Researcher: The target is the integrase DNA-binding domain-containing protein from Helicobacter sp. 13S00482-2: MTELEIKNAKPKEKDYFLSDIKGLRLLVHHLGYKYWQYRYTHQKRRKLINLGSYPHVSLLQARKKALEYQELILNH

The starting antibody Fv is: VH: QVQLQESGPGLVKPSETLSLTCTVSGSTSEDDEWHWVRQPPGKGLEGLGVINNEGDADYNSALMSRVTISKDNSKSQVSLKMSSLTAADTAVYYCARDDPDTGLDVWGQGTTVTVSS VL: DIQMTQSPSSLSASLGDRVTISCSASQGILENLNWYQQKPDGTVKLLIYYAPFLYSGVPSRFSGSGSGTDYTLTISSLQPEDIATYYCQQSFSNVVTFGGGTKLEIK

Predicted starting complex, target first:
């Protein structure tokens, strides 16, 4: 995804997601909030980490956080 | 829409095995997971375990020696078996769908199980 | 398993009051914290997921907050239909665990 796509993502009746690198997605909440999430699988269970709000956490920062968590999960 | 309905015996004797079935209907995702949750009279909700569509199950550590959860995909059923029943196992038993994007967003109505001699 | 401690266990408030319910986990759960409403008839509904996110169809007077081990559910203006028991629940571990519940009554 791009910063322009994020800026142009408008709220809808239901929450929706924009996907990026493996595991990273942006929640576009129906009330207009935008949150970075990292989704992963641990011990056959699907998990989710909240990485912080857009625009405070930029796309670049969110990618960096996601890669850091991906490495930590692989070493567990 | 996903709908869940629990079924099984209402009265069971101590030391026997409880067998409950959750019938799943409606549109599901392969990523959905299925929980059993119970509630003793006047008490809170207690998770018993979870199973995914591949049959991988995880159990509450206090109960794992007595609880088995299984899934029959051909019948769209999730089953709970609990051995060595005591009066403490008297509760309402619920099944619930775990949507990986949110949580336990669909619940059955619950079925009441009384363990009494 | 991760223990969830919920307070208060019961609460009585007037219509229009701001209500706050607390939930504490025995370890960090990385905002894997949901809130549920159980009506007197036993019906259970998801209210809030992953700490602050309002589930679709849930009134905006409900909000969630928190991080680490400490989480809060807030009802900004109590309505008659909010008579229920409220549970927090962690999904960080493979087996979910619930708080002890908060029974909410209207004066």
């Amino acid at each position: 995804m791009t910063e322009l796509e994020i800026k142009n993502a408008k709220p809808k009746e239901k929450d929706y997601f924009l996907s990026d690198i493996k595991g990273l997605r942006l929640l576009v909440h129906h009330l207009g909030y935008k949150y970075w999430q990292y989704r992963y699988t641990h011990q056959k269970r699907r998990k989710l980490i909240n990485l912080g709000s857009y625009p405070h956490v930029s796309l670049l920062q969110a990618r960096k956080k996601a890669l850091e968590y991906q490495e930590l999960i692989l070493n567990h | 829409q996903v709908q869940l309905q629990e079924s099984g015996p209402g009265l069971v004797k101590p030391s026997e095995t409880l067998s409950l079935t959750c019938t799943v209907s409606g549109s599901t995702s392969e990523d959905d997971e299925w929980h059993w949750v119970r509630q003793p009279p006047g008490k809170g909700l207690e998770g018993l375990g979870v199973i995914n569509n591949e049959g991988d199950a995880d159990y509450n550590s206090a109960l794992m020696s007595r609880v088995t959860i299984s899934k029959d995909n051909s019948k769209s059923q999730v089953s709970l078996k609990m051995s060595s029943l005591t009066a403490a196992d008297t509760a309402v038993y619920y099944c619930a769908r775990d949507d990986p994007d949110t949580g336990l967003d669909v619940w059955g109505q619950g079925t009441t199980v009384t363990v009494s001699s | 398993d991760i223990q969830m401690t919920q307070s208060p266990s019961s609460l009585s408030a007037s219509l229009g009051d701001r209500v706050t319910i607390s939930c504490s986990a025995s370890q960090g759960i990385l905002e894997n914290l949901n809130w549920y409403q159980q009506k007197p008839d036993g019906t259970v509904k998801l209210l809030i997921y992953y700490a602050p996110f309002l589930y679709s169809g849930v009134p905006s007077r409900f909000s969630g907050s928190g991080s680490g081990t400490d989480y809060t559910l807030t009802i900004s203006s109590l309505q008659p239909e909010d008579i229920a028991t409220y549970y927090c629940q962690q999904s960080f571990s493979n087996v979910v665990t619930f708080g002890g519940g908060t029974k909410l009554e209207i004066k």

What is the site like?

Modeller: It is mostly strands and loops, with target Arg25, Arg39 and Lys44 through Lys47 supplying positive charge, and Phe17, Tyr35 and Leu48 offering nonpolar surface. Numbering runs sequentially along each chain. All structures and binding effects here are computed from models, not measured.

Researcher: After heavy-chain p.Asp101Asn, does the Fv bind more or less avidly?

Modeller: Less avidly, the prediction says. Asp101, in CDR-H3, forms salt bridges with target Arg25 and Arg39 and rests against Phe17. The neutral amide yields no reliable pose, so this particular design may depend on the charge.

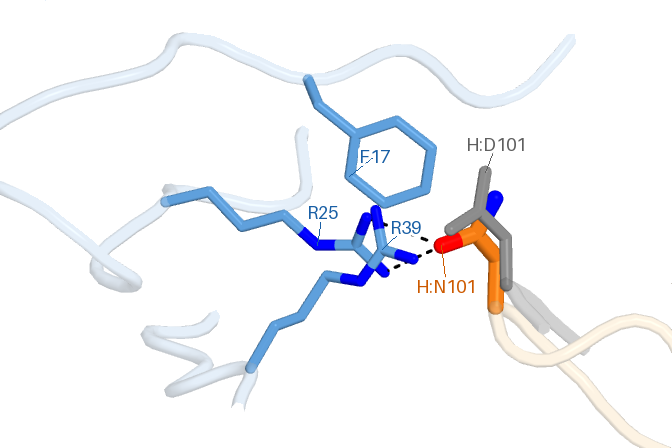
Heavy-chain p.Asp101Asn, with the old side chain gray, the new one orange, and target Phe17, Arg25 and Arg39 blue. Only one of the repeated predictions is pictured each time, with dashes for its possible hydrogen bonds; a bond that most other predictions lack is treated as absent in the text.

Researcher: Should I expect light-chain p.Tyr50His to boost binding?

Modeller: No, expect no change. Either ring lies against target Leu48, which may be enough at this CDR-L2 position. Tyrosine stays.

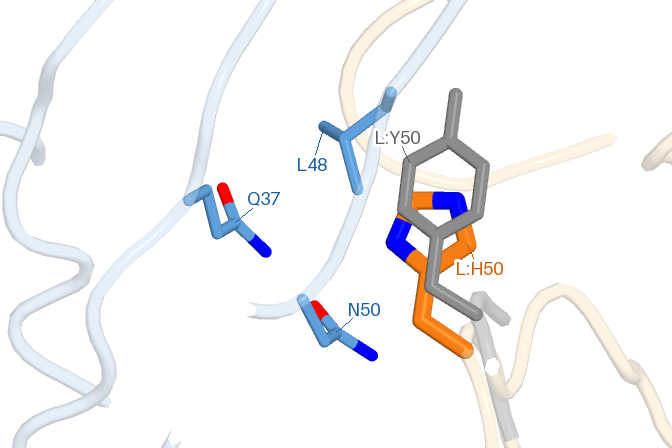
Light-chain p.Tyr50His near target Gln37, Leu48 and Asn50.

Researcher: Light-chain p.Leu54Gln: good idea or bad idea for binding?

Modeller: Neither; predicted binding holds steady. Both residues hydrogen-bond to target His29 through their backbone, so the side chain probably matters little. Leucine stays.

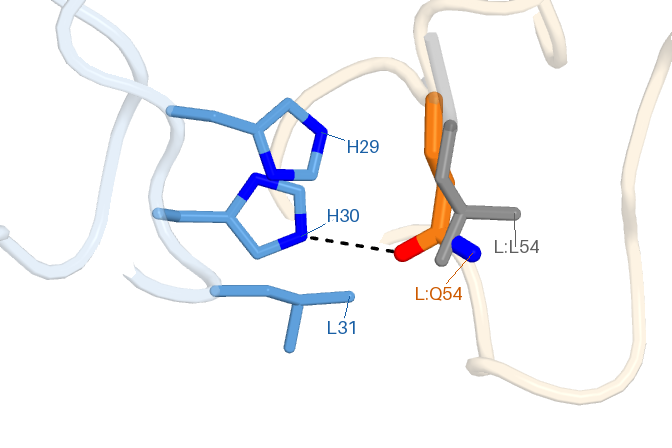
Light-chain p.Leu54Gln near target His29, His30 and Leu31.

Researcher: Does the heavy-chain p.Thr28Val/p.Asp101Asn variant represent an improvement?

Modeller: No, a large predicted regression. Thr28, in CDR-H1, has no stable target contact, Asp101's charge is removed again, and the pose becomes uncertain. The contacts don't explain why the pair fares worse than Asn101 alone.

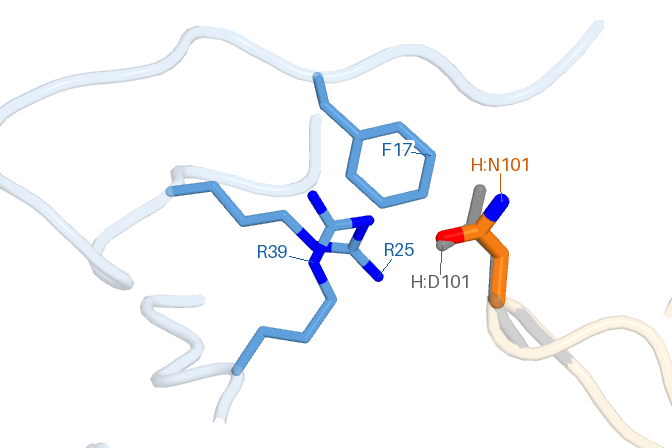
Heavy-chain p.Asp101Asn near target Phe17, Arg25 and Arg39, with the variant laid onto the earlier design's pose.

Researcher: After light-chain p.Phe53Val, is binding more or less avid?

Modeller: Much more avid in the model, making this the best design so far. Phe53 touches target Leu27 and Tyr35, while valine touches only Tyr35. The smaller side chain may let the light chain settle differently: its Leu30 now meets target Tyr69, Pro52 meets Tyr35, and Glu31 hydrogen-bonds to Asn50. A few contacts go, including light-chain Asn32's hydrogen bond to the target Leu48 backbone.

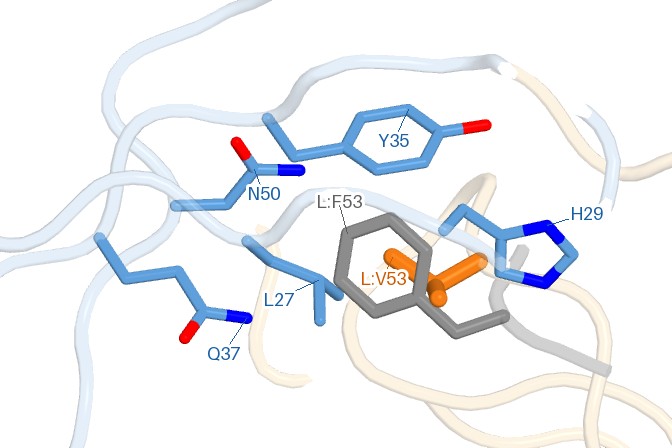
Light-chain p.Phe53Val near target Leu27, Tyr35 and Asn50.

Researcher: Should I expect a boost from light-chain p.Glu31Pro?

Modeller: No, expect about the same binding. Proline in CDR-L1 gives up the hydrogen bond to target Asn50, but light-chain Asn32 regains its bond to Leu48, perhaps compensating. Glutamate stays.

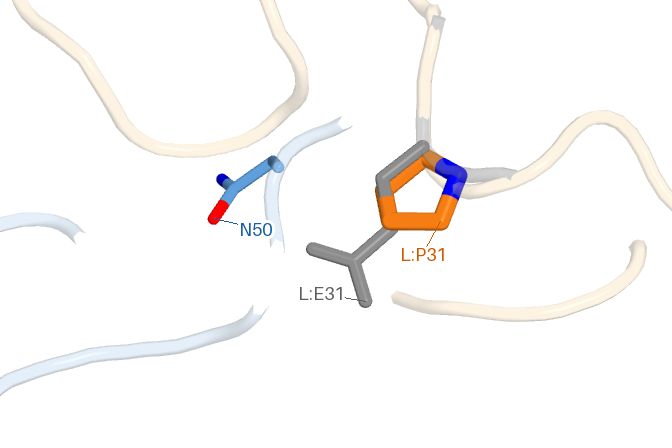
Light-chain p.Glu31Pro beside target Asn50.

Researcher: Is light-chain p.Pro52Leu a good idea or a bad one?

Modeller: A bad one; predicted affinity drops sharply. Leucine keeps proline's contact with target Tyr35 and reaches Asn50, but light-chain Glu31 and Tyr50 lose their hydrogen bonds to Asn50. Proline's compact, rigid ring may hold CDR-L2 in a shape that suits its neighbours.

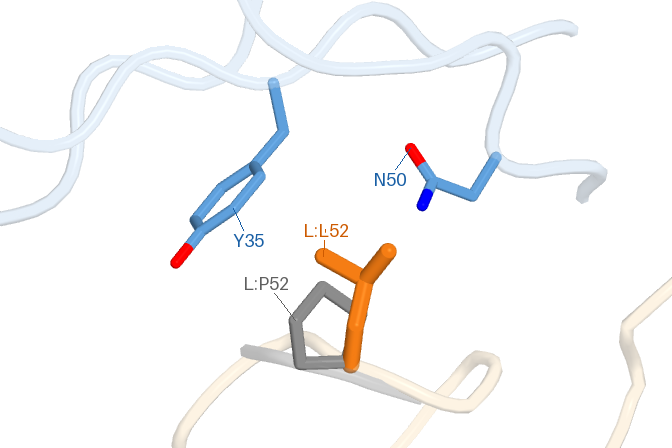
Light-chain p.Pro52Leu near target Tyr35 and Asn50.

Researcher: Is heavy-chain p.Pro100Leu an improvement?

Modeller: No, a predicted regression. Proline in CDR-H3 only grazes target Arg46, and leucine sits more fully against it, so the contacts don't account for the decline.

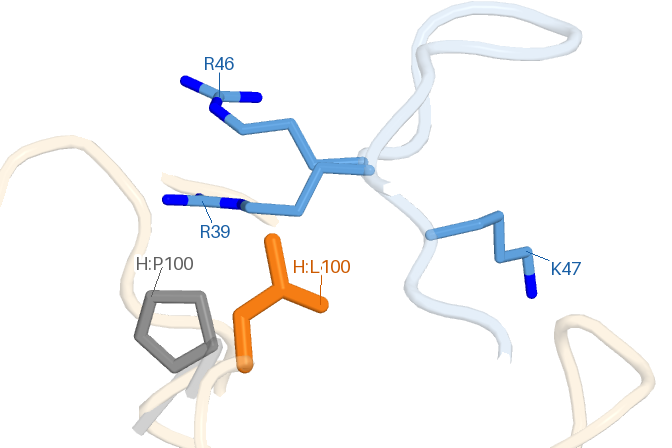
Heavy-chain p.Pro100Leu near target Arg39, Arg46 and Lys47.

Researcher: With light-chain p.Pro52Ile, does the Fv bind more or less avidly?

Modeller: Far less avidly, by prediction. The target Tyr35 contact survives, but light-chain Leu30 leaves target Ile49 and Tyr69, and Glu31 loses its bond to Asn50. Again, replacing this proline seems to unsettle CDR-L1.

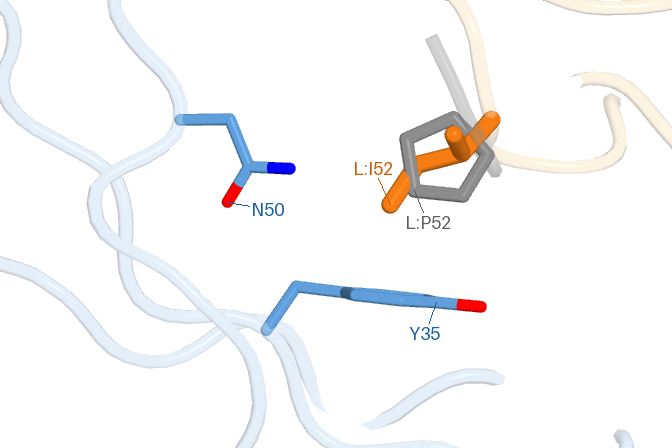
Light-chain p.Pro52Ile near target Tyr35 and Asn50.

Researcher: Should I expect heavy-chain p.Asn52Ile/light-chain p.Pro52Arg to boost binding?

Modeller: No, expect a steep decline. Heavy-chain Asn52 only brushes target Lys44 and Arg45, while light-chain Pro52 rests on Tyr35. With both replaced, no dependable pose emerges. Losing the proline is a plausible cause, but the two effects can't be separated.

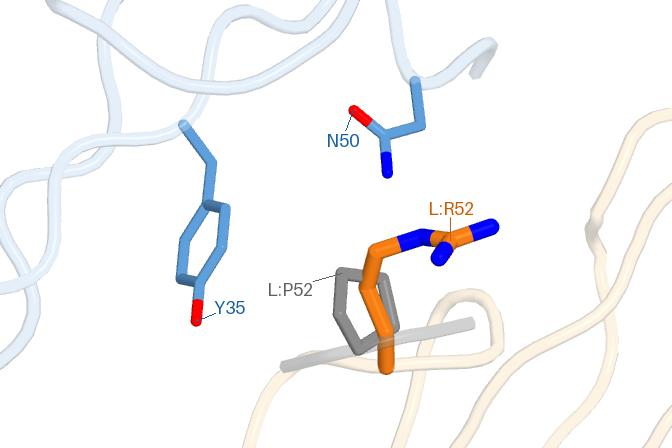
Light-chain p.Pro52Arg near target Tyr35 and Asn50.

Researcher: Heavy-chain p.Asp101Asn, now with light-chain Val53 in place: good idea or bad?

Modeller: Neither; computed binding holds steady. The salt bridges to target Arg25 and Arg39 give way to a hydrogen bond with Arg25 and contact with Phe17. The reseated light chain may make the charge dispensable. Aspartate stays in the best design so far.

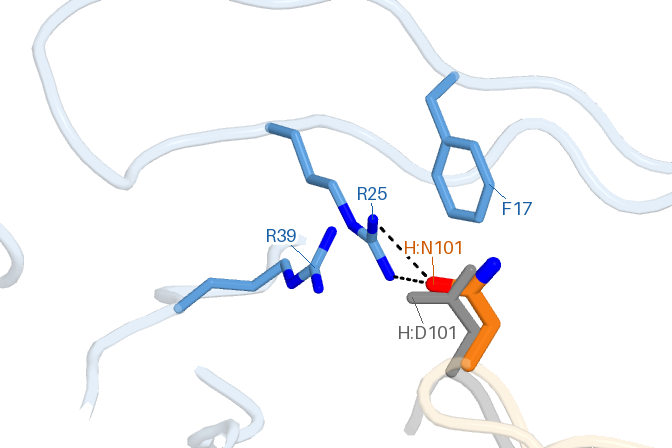
Heavy-chain p.Asp101Asn near target Phe17, Arg25 and Arg39.

Researcher: Does heavy-chain p.Pro100Trp improve binding?

Modeller: Yes, a predicted improvement, and it becomes the best design so far. Where proline skims target Arg46, tryptophan lies against Arg39, Tyr40, Arg46 and Lys47 and hydrogen-bonds to the Lys47 backbone. A broad aromatic ring suits long basic side chains, and its NH can donate a hydrogen bond. Leucine offers neither, which may explain the difference.

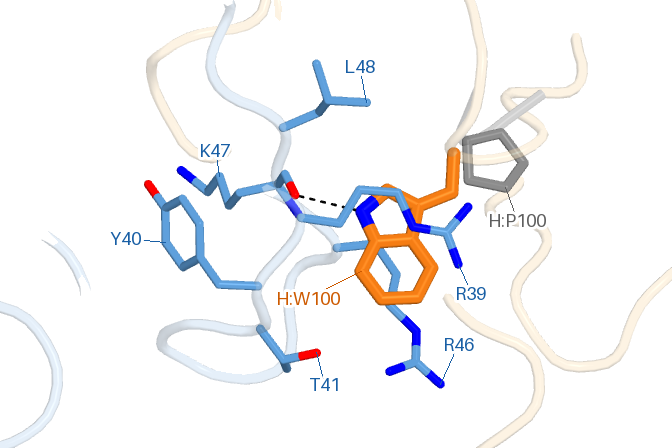
Heavy-chain p.Pro100Trp near target Arg39, Tyr40, Arg46 and Lys47.

Researcher: After heavy-chain p.Glu33Arg, is binding more or less avid?

Modeller: Far less avid, the model suggests. Glu33, in CDR-H1, forms a salt bridge with target Arg45 and hydrogen-bonds to the Arg46 backbone. Arginine makes no lasting contact, probably repelled by like charges, and heavy-chain Val50, Asn52 and Asp56 also lose contacts with this stretch.

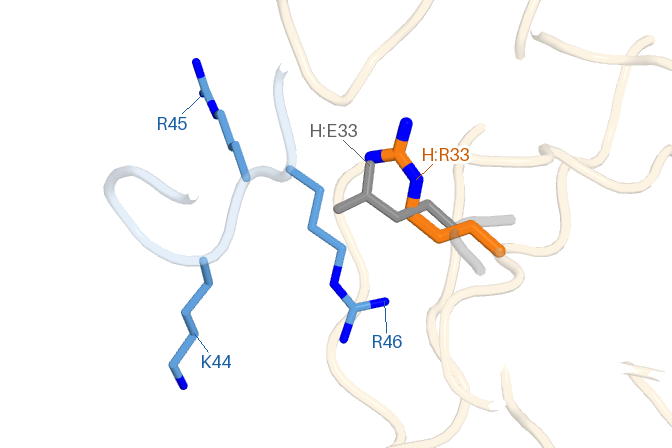
Heavy-chain p.Glu33Arg near target Lys44, Arg45 and Arg46.

Researcher: Should I expect heavy-chain p.Asp101Asn/light-chain p.Glu31Gln to boost binding?

Modeller: Yes, a boost is likely, and both carry into the best design so far. Asn101 again swaps salt bridges for a hydrogen bond to target Arg25. Gln31 lies against target Asn50, which Glu31 hardly reaches in the preceding design, and heavy-chain Trp100 adds a backbone hydrogen bond to Arg39. Neither mutation appears alone on this background, so the credit belongs to the pair.

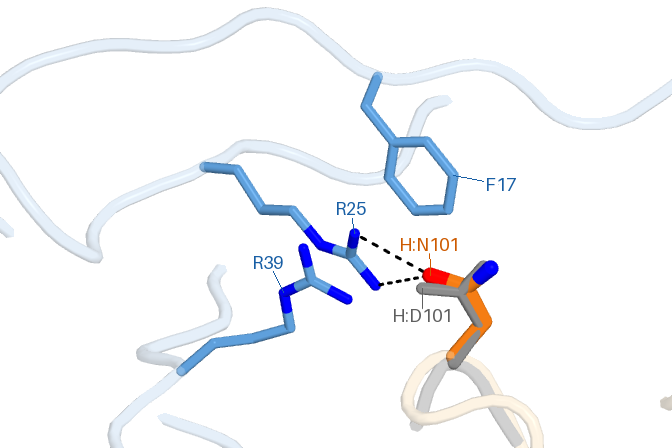
Heavy-chain p.Asp101Asn near target Phe17, Arg25 and Arg39.

Researcher: Heavy-chain p.Glu33Asn: good idea or bad?

Modeller: Bad; modelled binding falls steeply. Shorter and uncharged, asparagine loses the target Arg45 salt bridge and scarcely reaches Arg46. New contacts elsewhere, including a salt bridge from heavy-chain Asp31 to target Arg39, don't compensate. Avoiding repulsion is apparently not enough here.

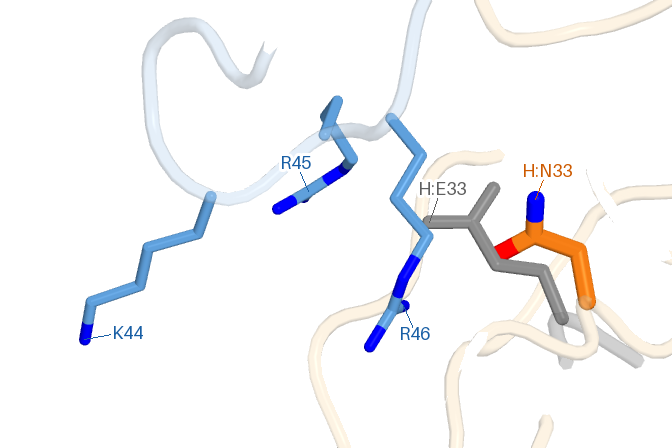
Heavy-chain p.Glu33Asn near target Lys44, Arg45 and Arg46.

Researcher: Does light-chain p.Asn94Trp represent an improvement?

Modeller: No, a large predicted regression. Asn94, in CDR-L3, hydrogen-bonds to target Gln43 and Lys47 and touches Arg45. Tryptophan keeps only the Arg45 contact, and heavy-chain Glu33 loses its bonds to Arg45 and Arg46, perhaps because the bulky ring crowds that area.

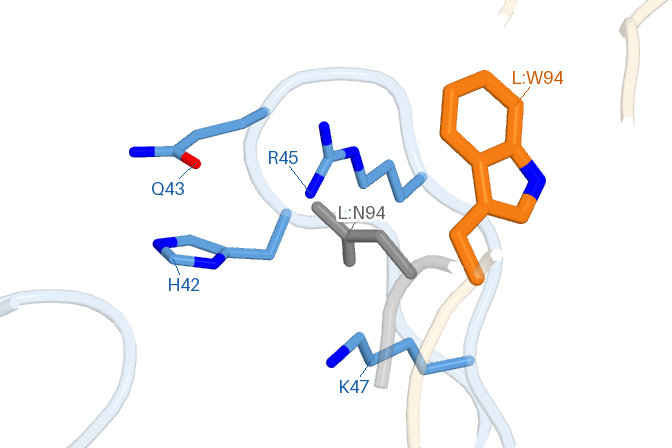
Light-chain p.Asn94Trp near target Gln43, Arg45 and Lys47.

Researcher: After heavy-chain p.Asn101Lys, does the Fv bind more or less avidly?

Modeller: Much less avidly, by prediction. Asn101 touches target Phe17 and hydrogen-bonds to Arg25, whereas lysine leaves no credible pose. A positive charge beside Arg25 and Arg39 is probably repelled.

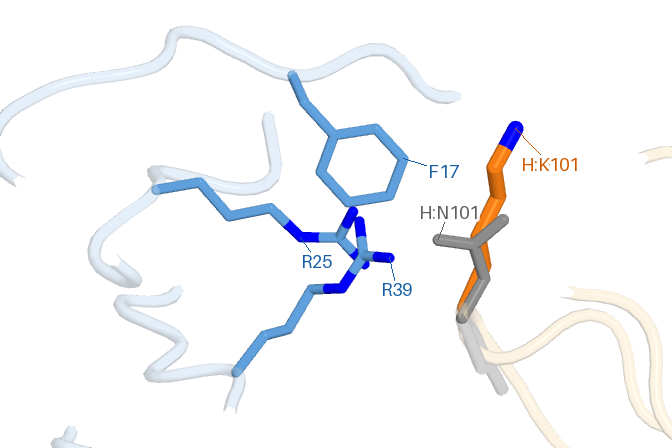
Heavy-chain p.Asn101Lys near target Phe17, Arg25 and Arg39.

Researcher: Which design is best overall?

Modeller: The one with heavy-chain p.Pro100Trp/p.Asp101Asn and light-chain p.Glu31Gln/p.Phe53Val. It has a confidently modelled interface and is predicted to bind far better than the start: VH: QVQLQESGPGLVKPSETLSLTCTVSGSTSEDDEWHWVRQPPGKGLEGLGVINNEGDADYNSALMSRVTISKDNSKSQVSLKMSSLTAADTAVYYCARDDWNTGLDVWGQGTTVTVSS VL: DIQMTQSPSSLSASLGDRVTISCSASQGILQNLNWYQQKPDGTVKLLIYYAPVLYSGVPSRFSGSGSGTDYTLTISSLQPEDIATYYCQQSFSNVVTFGGGTKLEIK

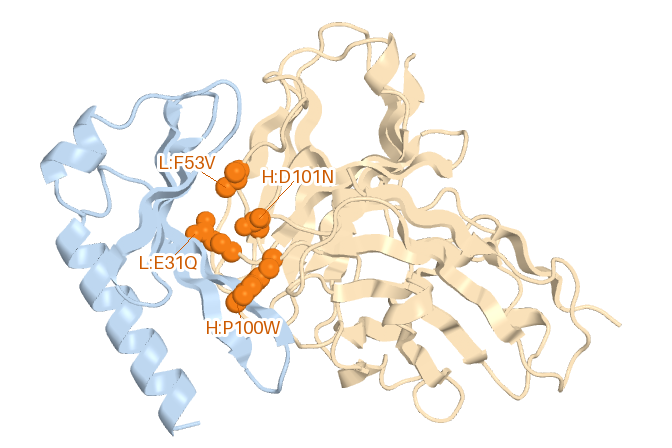
The final complex, with the target pale blue, the binder pale orange, and side chains that differ from the start as orange spheres.

Researcher: What does this target want from a binder?

Modeller: The predictions favor acidic heavy-chain residues around target Lys44, Arg45 and Arg46, notably Glu33, accompanied by Asp31, Glu54, Asp56 and Asp58. They favor tryptophan at heavy-chain 100, against Arg39 and Lys47. Heavy-chain 101, facing Arg25, takes aspartate or, once the rest fits well, asparagine.

On the light chain, they favor compact Pro52 and Val53 against target Tyr35, and small, polar Asn94 for Gln43 and Lys47. Gln31 beside target Asn50 is supported only alongside heavy-chain Asn101, and light-chain 50 and 54 tolerate the replacements seen.

They argue against positive charge at heavy-chain 33 or 101, removing Glu33's acid, leucine at heavy-chain 100, replacing light-chain Pro52, and bulky rings at light-chain 53 or 94.